Mutations in a minibinder modelled against a bacterial GTP-dependent dephospho-CoA kinase

The surface covered on this GTP-dependent dephospho-CoA kinase comprised an exposed strand edge, the helices flanking it and neighbouring loops. The binder was a 68-residue miniprotein. All structures were computed, as was every judgement that a mutation strengthened, weakened or maintained binding.

Target sequence: MRKGEIDREGRLTLPDNLRPQLQQPMGLVLHGDMIEKSIEKNKQNFLITVGDVATKTLLDNGITPTLAIIDNKVERKPYTGLKKYRAQLAKSKKVTSGPGYISREAMQALKVRPFKGVIEVNGEEDLLALPAIAYAPLGSVVYYGQPPIAAWACGPILEGLVEIAVTDESKKNAQELLEQFL

Starting binder sequence: GISAERVVRYLLRQARTGFTVDEEIIRRVERAVEEALRRGAPAVQATLTDEDGDEATLAVPLVFLLSR

Predicted structure:
């Protein structure tokens, strides 16, 4: 069986050897005013947010994401920061996915066209950045929150917002990682 | 192998923030590549600052650079 194929329960499970790779940011981590600059520059693009903090960040800047993937939690605790944006987020598709796997229904929701709306995740949504990049239109920009990393081989990474342009390269990178799921 | 040129090309294709890639950014990336290679690090990491003093951190796992 090829790695990355959906298992008998229709899900892709994160193998332990990939976990350190996925803890690394996959792009440019924006800090402070650079976040607002990025959002303003990209406001005409298809914008995808993964996570409640990234979604709130765009909405606070007056930008509704084309696709928002949320779970109403931050660091596994309930998060109410999106309540004031209920109208922008009202029609959601609800899926169950994670922790530690991507479900068939989450994969299918990210294949639905047009590529837009709100996906509300029961579980953990962080792994969904990978299929979001893999399936998004070329020219999209994916944003997700980066928690601080205190130390690792290259030095610490401060908390910020990751920006990923959806290109042939980033789609291929995401697809290759997904193929290693069990 | 990994060269600063490949990392700069990756940065140019990924960045949507309005960074102007000038000679100073290229030199910072060159030093980050040299540091990653010398230490045997799993990623290239560099802090970039624009003319306004605003910061971003480039972080590129080497697996993304080697698969090409």
């Amino acid at each position: 069986m090829r790695k990355g194929e959906i298992d008998r329960e229709g899900r892709l499970t994160l193998p332990d050897n990939l976990r350190p790779q996925l803890q690394q940011p996959m792009g440019l981590v924006l800090h402070g005013d650079m976040i607002e600059k990025s959002i303003e520059k990209n406001k005409q693009n298809f914008l995808i947010t993964v996570g409640d903090v990234a979604t709130k960040t765009l909405l606070d800047n007056g930008i509704t994401p084309t696709l928002a993937i949320i779970d109403n939690k931050v660091e596994r605790k309930p998060y109410t920061g999106l309540k004031k944006y209920r109208a922008q987020l009202a029609k959601s598709k609800k899926v169950t996915s994670g922790p530690g796997y991507i479900s068939r229904e989450a994969m299918q929701a990210l294949k639905v066209r047009p590529f837009k709306g709100v996906i509300e995740v029961n579980g953990e949504e962080d792994l969904l950045a990978l299929p979001a990049i893999a399936y998004a239109p070329l020219g999209s920009v994916v944003y997700y929150g980066q928690p601080p990393i205190a130390a690792w081989a290259c030095g610490p990474i401060l908390e910020g917002l990751v920006e990923i342009a959806v290109t042939d390269e980033s789609k291929k990178n995401a697809q290759e990682l997904l193929e290693q799921f069990l | 192998g990994i060269s600063a040129e490949r990392v700069v090309r990756y940065l140019l294709r990924q960045a949507r923030t309005g960074f102007t890639v000038d000679e100073e950014i290229i030199r910072r990336v060159e030093r980050a590549v040299e540091e990653a290679l010398r230490r045997g690090a799993p990623a290239v990491q560099a802090t970039l600052t624009d003319e306004d003093g605003d910061e971003a951190t480039l972080a590129v796992p080497l697996v993304f650079l080697l698969s090409r």

In the starting model, the binder's second strand paired with the target's backbone at Gly27, Val29 and His31, while its first helix reached target Met26, Ala165 and Glu169. Each mutant was made from, and compared with, the best design so far, called the baseline.

(1) Pro61Leu, in the second strand, left predicted binding essentially unchanged and was not kept. Proline had only grazed the target, whereas leucine packed against target Gln24 and Trp152 and made a backbone hydrogen bond to Gln24. Losses elsewhere, including binder Tyr10's hydrogen bond to target Met26, may have offset these gains.

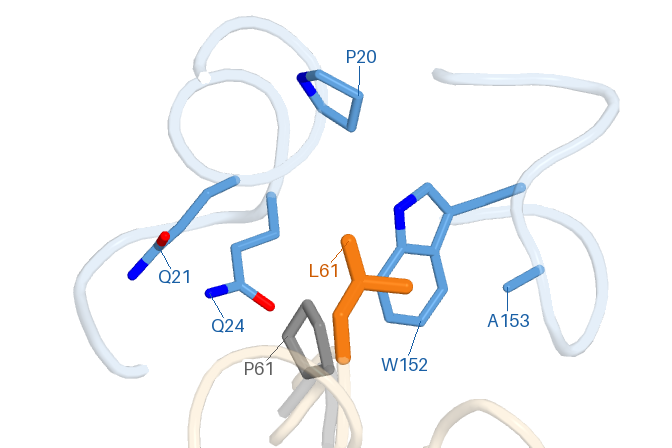
Pro61Leu near target Gln21, Gln24 and Trp152, with the old binder overlaid on the new pose (old side chain gray, new orange, target blue). In every panel, a dashed line is a polar contact in that particular model; the text goes by what most predictions agree on, which may be fewer bonds.

(2) Tyr10Ser in the first helix, with Asp54Glu in the second strand, reduced predicted binding. Tyr10 had hydrogen-bonded to the backbone of target Met26, and Asp54 had formed a salt bridge with target Lys37, close to the like-charged Asp33. The mutant could not be placed reliably, and the two effects were inseparable.

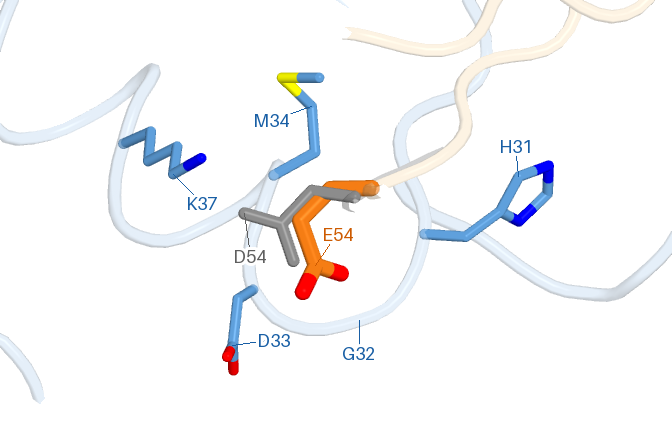
Asp54Glu beside target Asp33, Met34 and Lys37.

(3) Pro42Ile, in the loop before the first strand, was predicted to bind much more tightly and became the baseline. Proline had scarcely reached target Ala153 and Cys154; isoleucine packed against target Gln21. Binder Arg6 and Arg9 also gained salt bridges to target Glu169 as Arg13 lost its own, so the benefit may have come partly from a better overall fit.

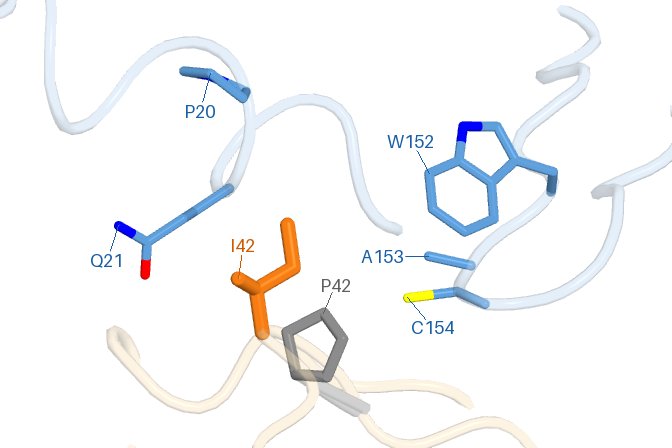
Pro42Ile among target Gln21, Ala153 and Cys154.

(4) Gln45Leu, in the first strand, sharply reduced predicted binding. Glutamine had hydrogen-bonded to target Gln24 and the backbone of Cys154 and Gly155, besides packing on Cys154 and Ile157. Leucine's side chain cannot make such bonds, which may explain why no dependable binding position emerged.

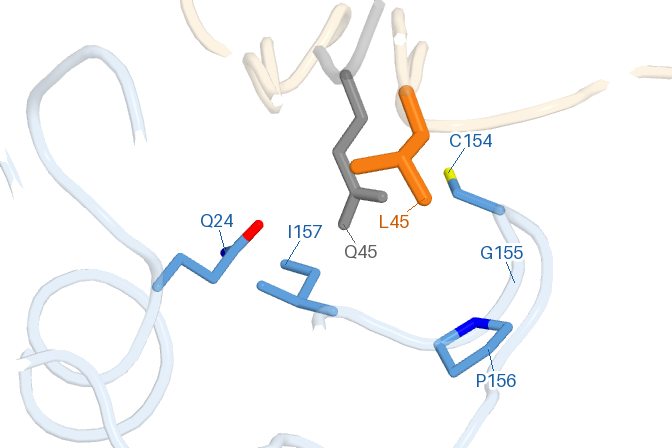
Gln45Leu near target Gln24, Cys154, Gly155 and Ile157.

(5) The second-strand double mutant Leu58Ile and Pro61Lys was predicted to bind far more weakly. Isoleucine still packed on target Leu28, while lysine exchanged proline's contacts with target Gln21 and Met26 for Trp152 and made a backbone hydrogen bond to Gln24. The binder shifted, and its Arg6 and Arg9 lost their salt bridges to target Glu169. Neither mutation could be singled out.

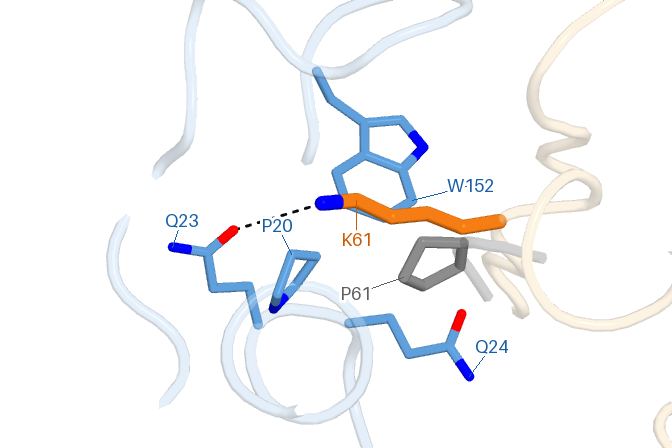
Pro61Lys near target Gln24 and Trp152, with the old binder overlaid on the new pose.

(6) With Ala15Asp, in the first helix, predicted binding fell steeply. Alanine had lightly touched target Leu28, and the mutant yielded no trustworthy complex. A carboxylate beside this hydrophobic residue would probably shed water without gaining a partner.

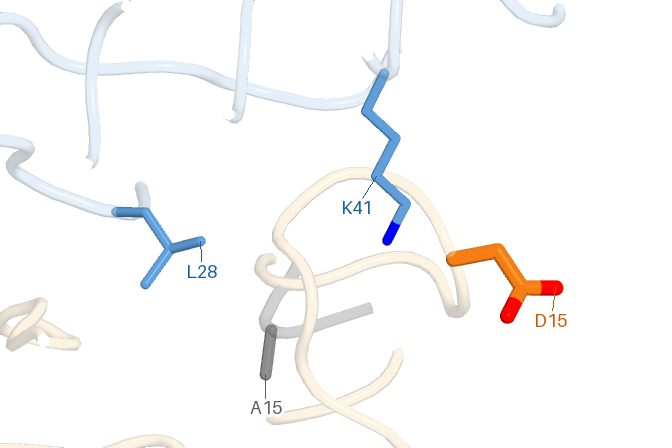
Ala15Asp near target Leu28 and Lys41, with the mutant overlaid on the earlier pose.

(7) Thr57Ile, in the second strand, improved predicted binding and was carried forward. Isoleucine kept threonine's backbone pairing and packing with target Val29 and also reached target Ile157. Both side chains are β-branched and suit a strand, but the larger, nonpolar one probably covered this hydrophobic patch better. Binder Arg13 also gained a salt bridge to target Asp168.

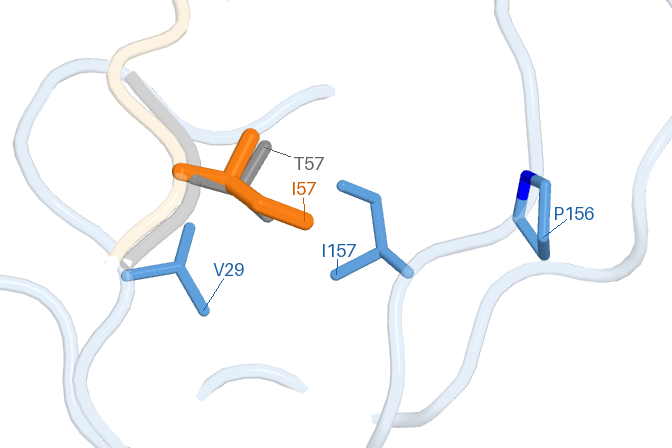
Thr57Ile against target Val29 and Ile157.

(8) Leu48Met and Leu58Met, one in each strand, together weakened predicted binding. Position 48 lost its marginal contact with target Leu28, while Met58 kept leucine's packing on Leu28 and added target Gly27. These small differences did not explain the decline.

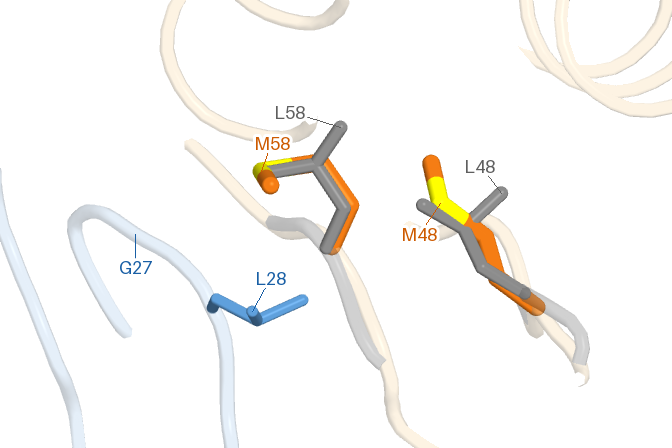
Leu48Met and Leu58Met beside target Gly27 and Leu28.

(9) Tyr10Lys, in the first helix, was predicted to bind much more weakly. Tyrosine had packed on target Glu169 and Ser170; lysine formed a salt bridge with Glu169 instead. Binder Gln14 also lost its hydrogen bond to target Ala165. The ring's broad surface apparently mattered more than another charge pair.

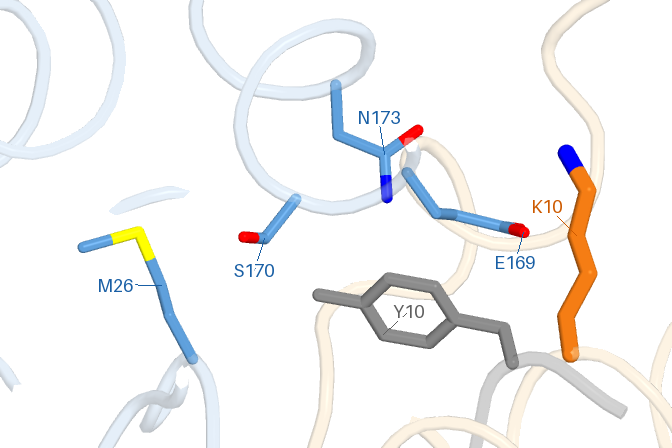
Tyr10Lys near target Met26, Glu169, Ser170 and Asn173.

(10) Predicted binding was greatly reduced by Ala43Leu, in the first strand. Alanine had packed against target Gln24, and with leucine the binder had no reliable placement. The space was probably too confined for the larger side chain.

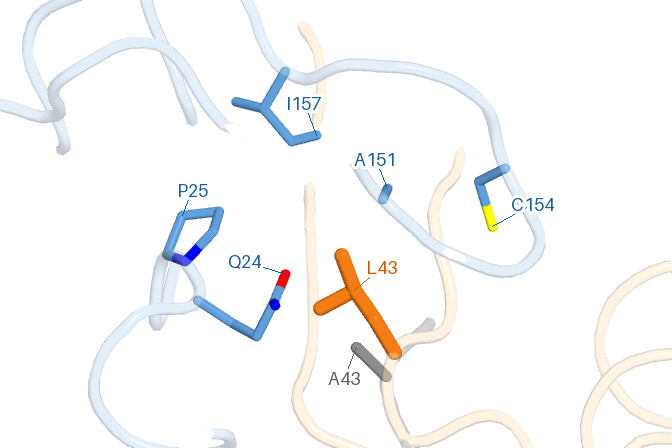
Ala43Leu near target Gln24, Pro25 and Cys154.

(11) For Ala59Lys, in the second strand, predicted binding was far weaker. Alanine had rested on target Pro25 while its backbone paired with Gly27. No convincing complex was obtained, suggesting that a long, charged side chain did not fit where the strands met.

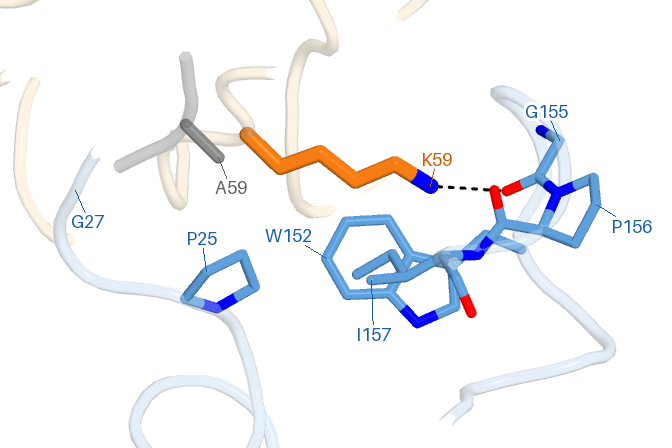
Ala59Lys near target Pro25, Gly27 and Trp152.

(12) Gln45Arg, in the first strand, made little difference to predicted binding and was not adopted. Arginine gave up glutamine's contacts with target Gln24 and Ile157, but packed on Trp152 and Cys154 and hydrogen-bonded to the backbone of Cys154 and Gly155. Its ability to donate hydrogen bonds may explain why it was tolerated where leucine was not.

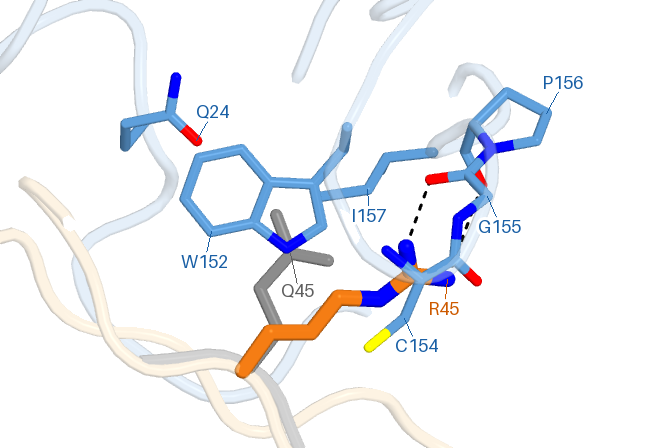
Gln45Arg beside target Trp152, Cys154 and Gly155.

(13) Gly18Leu, at the end of the first helix, combined with Phe64Ala in the terminal loop, was predicted to bind more tightly and became the baseline. Where glycine had made only glancing contact, leucine packed against target Leu28, Met34, Ser38, Lys41 and Glu163. Alanine gave up phenylalanine's contacts with target Met26, Ser170, Asn173 and Ala174 and rested on Leu177, while binder Tyr10 regained its hydrogen bond to Met26. Filling the hollow at position 18 plausibly helped, but neither mutation was tested alone.

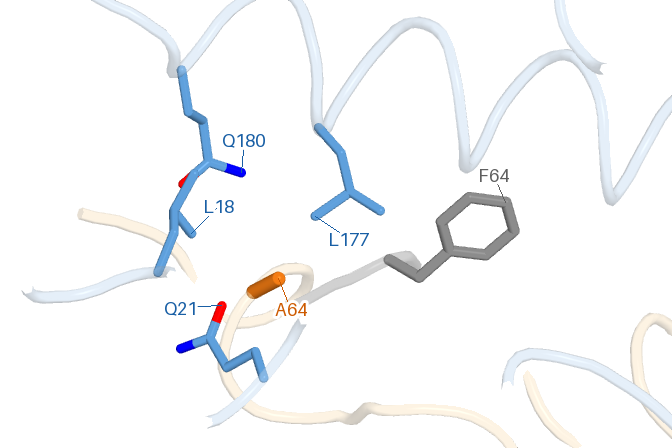
Phe64Ala near target Gln21, Leu177 and Gln180, with the old binder overlaid on the new pose.

(14) Gln45Arg, made on this new baseline, left predicted binding about the same and was set aside. Like glutamine, arginine hydrogen-bonded to the backbone of target Gly155 and packed on Ile157, though it traded packing on Cys154 and Gly155 for Trp152. The retained hydrogen bond was consistent with a need for a donor here.

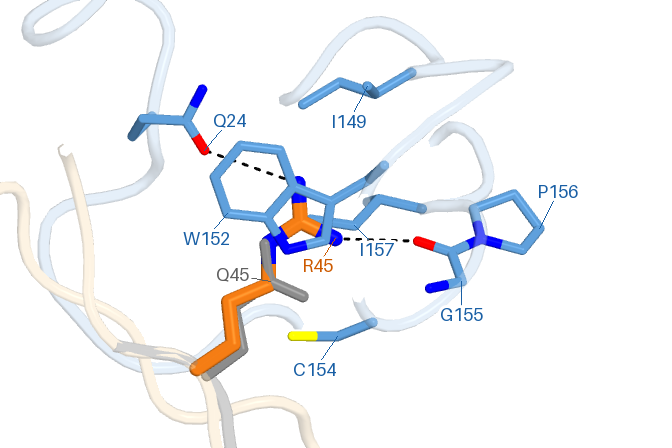
Gln45Arg near target Trp152, Gly155 and Ile157.

(15) Arg6His in the first helix, with Leu58Tyr in the second strand, lowered predicted binding substantially. Histidine replaced arginine's salt bridge to target Glu176 with packing on Glu169 and Lys172 and a hydrogen bond to the Glu169 backbone. Tyrosine still touched target Leu28, but binder Phe19 no longer did, and binder Ile57 lost its packing on target Val29. The lost charge pair, crowding by tyrosine, or both could have been responsible.

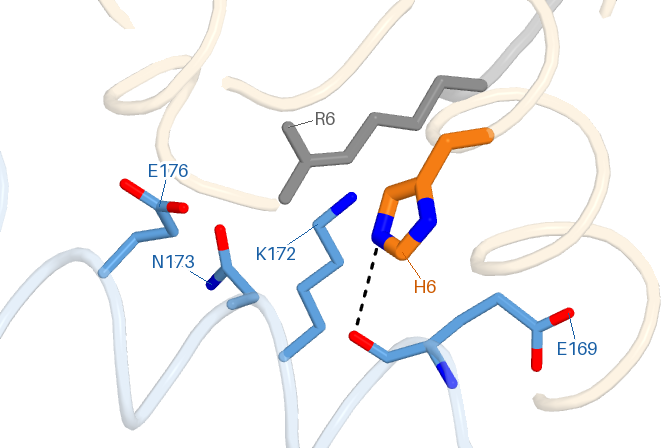
Arg6His near target Glu169, Lys172 and Glu176.

(16) Glu51Pro, in the turn between the strands, had no appreciable effect on predicted binding and was not retained. Neither residue made a stable contact with the target, and the turn apparently accommodated proline.

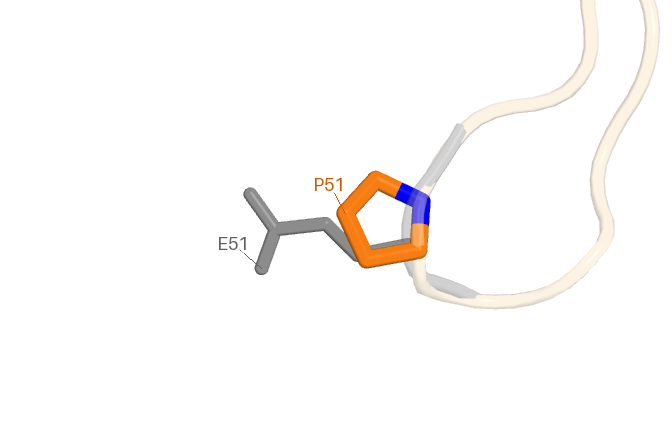
Glu51Pro, with no target residue close enough to be drawn.

(17) Tyr10Lys in the first helix, paired with Ala59Asp in the second strand, was predicted to bind far more weakly, and its position was uncertain. Tyr10 had hydrogen-bonded to target Met26 and packed on Met26, Glu169, Ser170 and Asn173; Ala59 had lain against target Pro25. Tyr10Lys had already been unfavourable alone, so any added cost of aspartate was unknown.

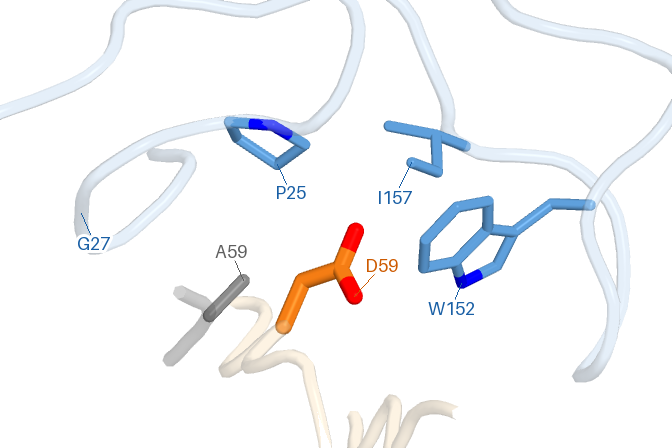
Ala59Asp near target Pro25, Gly27 and Trp152.

(18) Leu65Phe and Leu66Pro, in the terminal loop, roughly preserved predicted binding and were not kept. Phenylalanine packed on target Asn173 as leucine had, and proline touched target Glu176 where leucine had lacked a steady partner. These peripheral contacts seemed to add little.

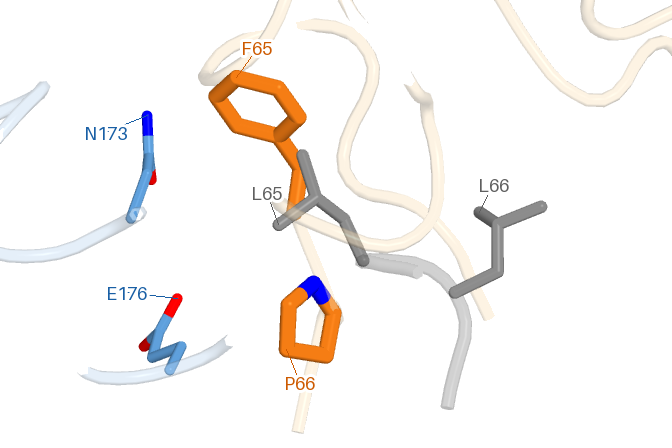
Leu65Phe and Leu66Pro beside target Asn173 and Glu176.

The best design was mutant 13, carrying Gly18Leu, Pro42Ile, Thr57Ile and Phe64Ala. It had a confidently modelled interface and was predicted to bind far more tightly than the starting binder.

Final binder sequence: GISAERVVRYLLRQARTLFTVDEEIIRRVERAVEEALRRGAIAVQATLTDEDGDEAILAVPLVALLSR

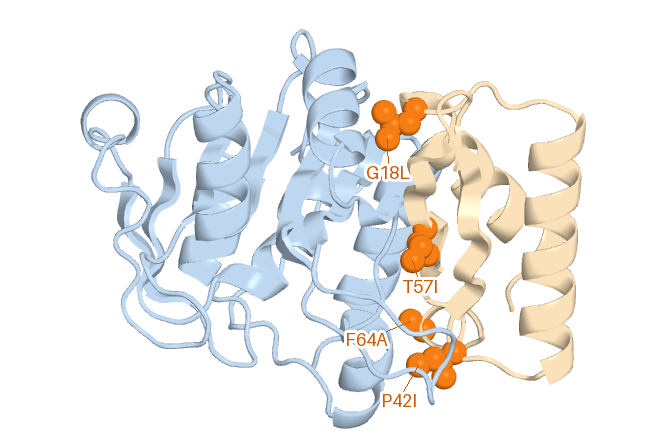
The final complex, with the target pale blue, the binder pale orange and side chains that differ from the start as orange spheres.

Overall, the predictions favoured a binder strand paired with target Gly27 and Val29 and flanked by nonpolar packing. Binder Ile57 suited target Val29, and Ile42 suited the patch around target Pro20, Gln24 and Ala153. Binder Leu18, Phe19 and Leu58 covered target Leu28, although Leu18 was gained only alongside Ala64, and Leu58 was replaced only in double mutants. Position 10 favoured tyrosine against target Met26 and Glu169, and position 45 a hydrogen-bond donor, glutamine or arginine, facing the target backbone near Gly155. At the rim, binder Arg6, Arg9 and Arg13 complemented target Glu169 and Glu176, while binder Asp50, Asp52 and Asp54 met target Lys37; none of these was mutated alone.

Binder positions 15, 43 and 59 were best left as alanine. The predictions argued against aspartate at 15, leucine at 43 or 45, and lysine at 10 or 59, whereas the changes tried at 51, 65 and 66 made little difference.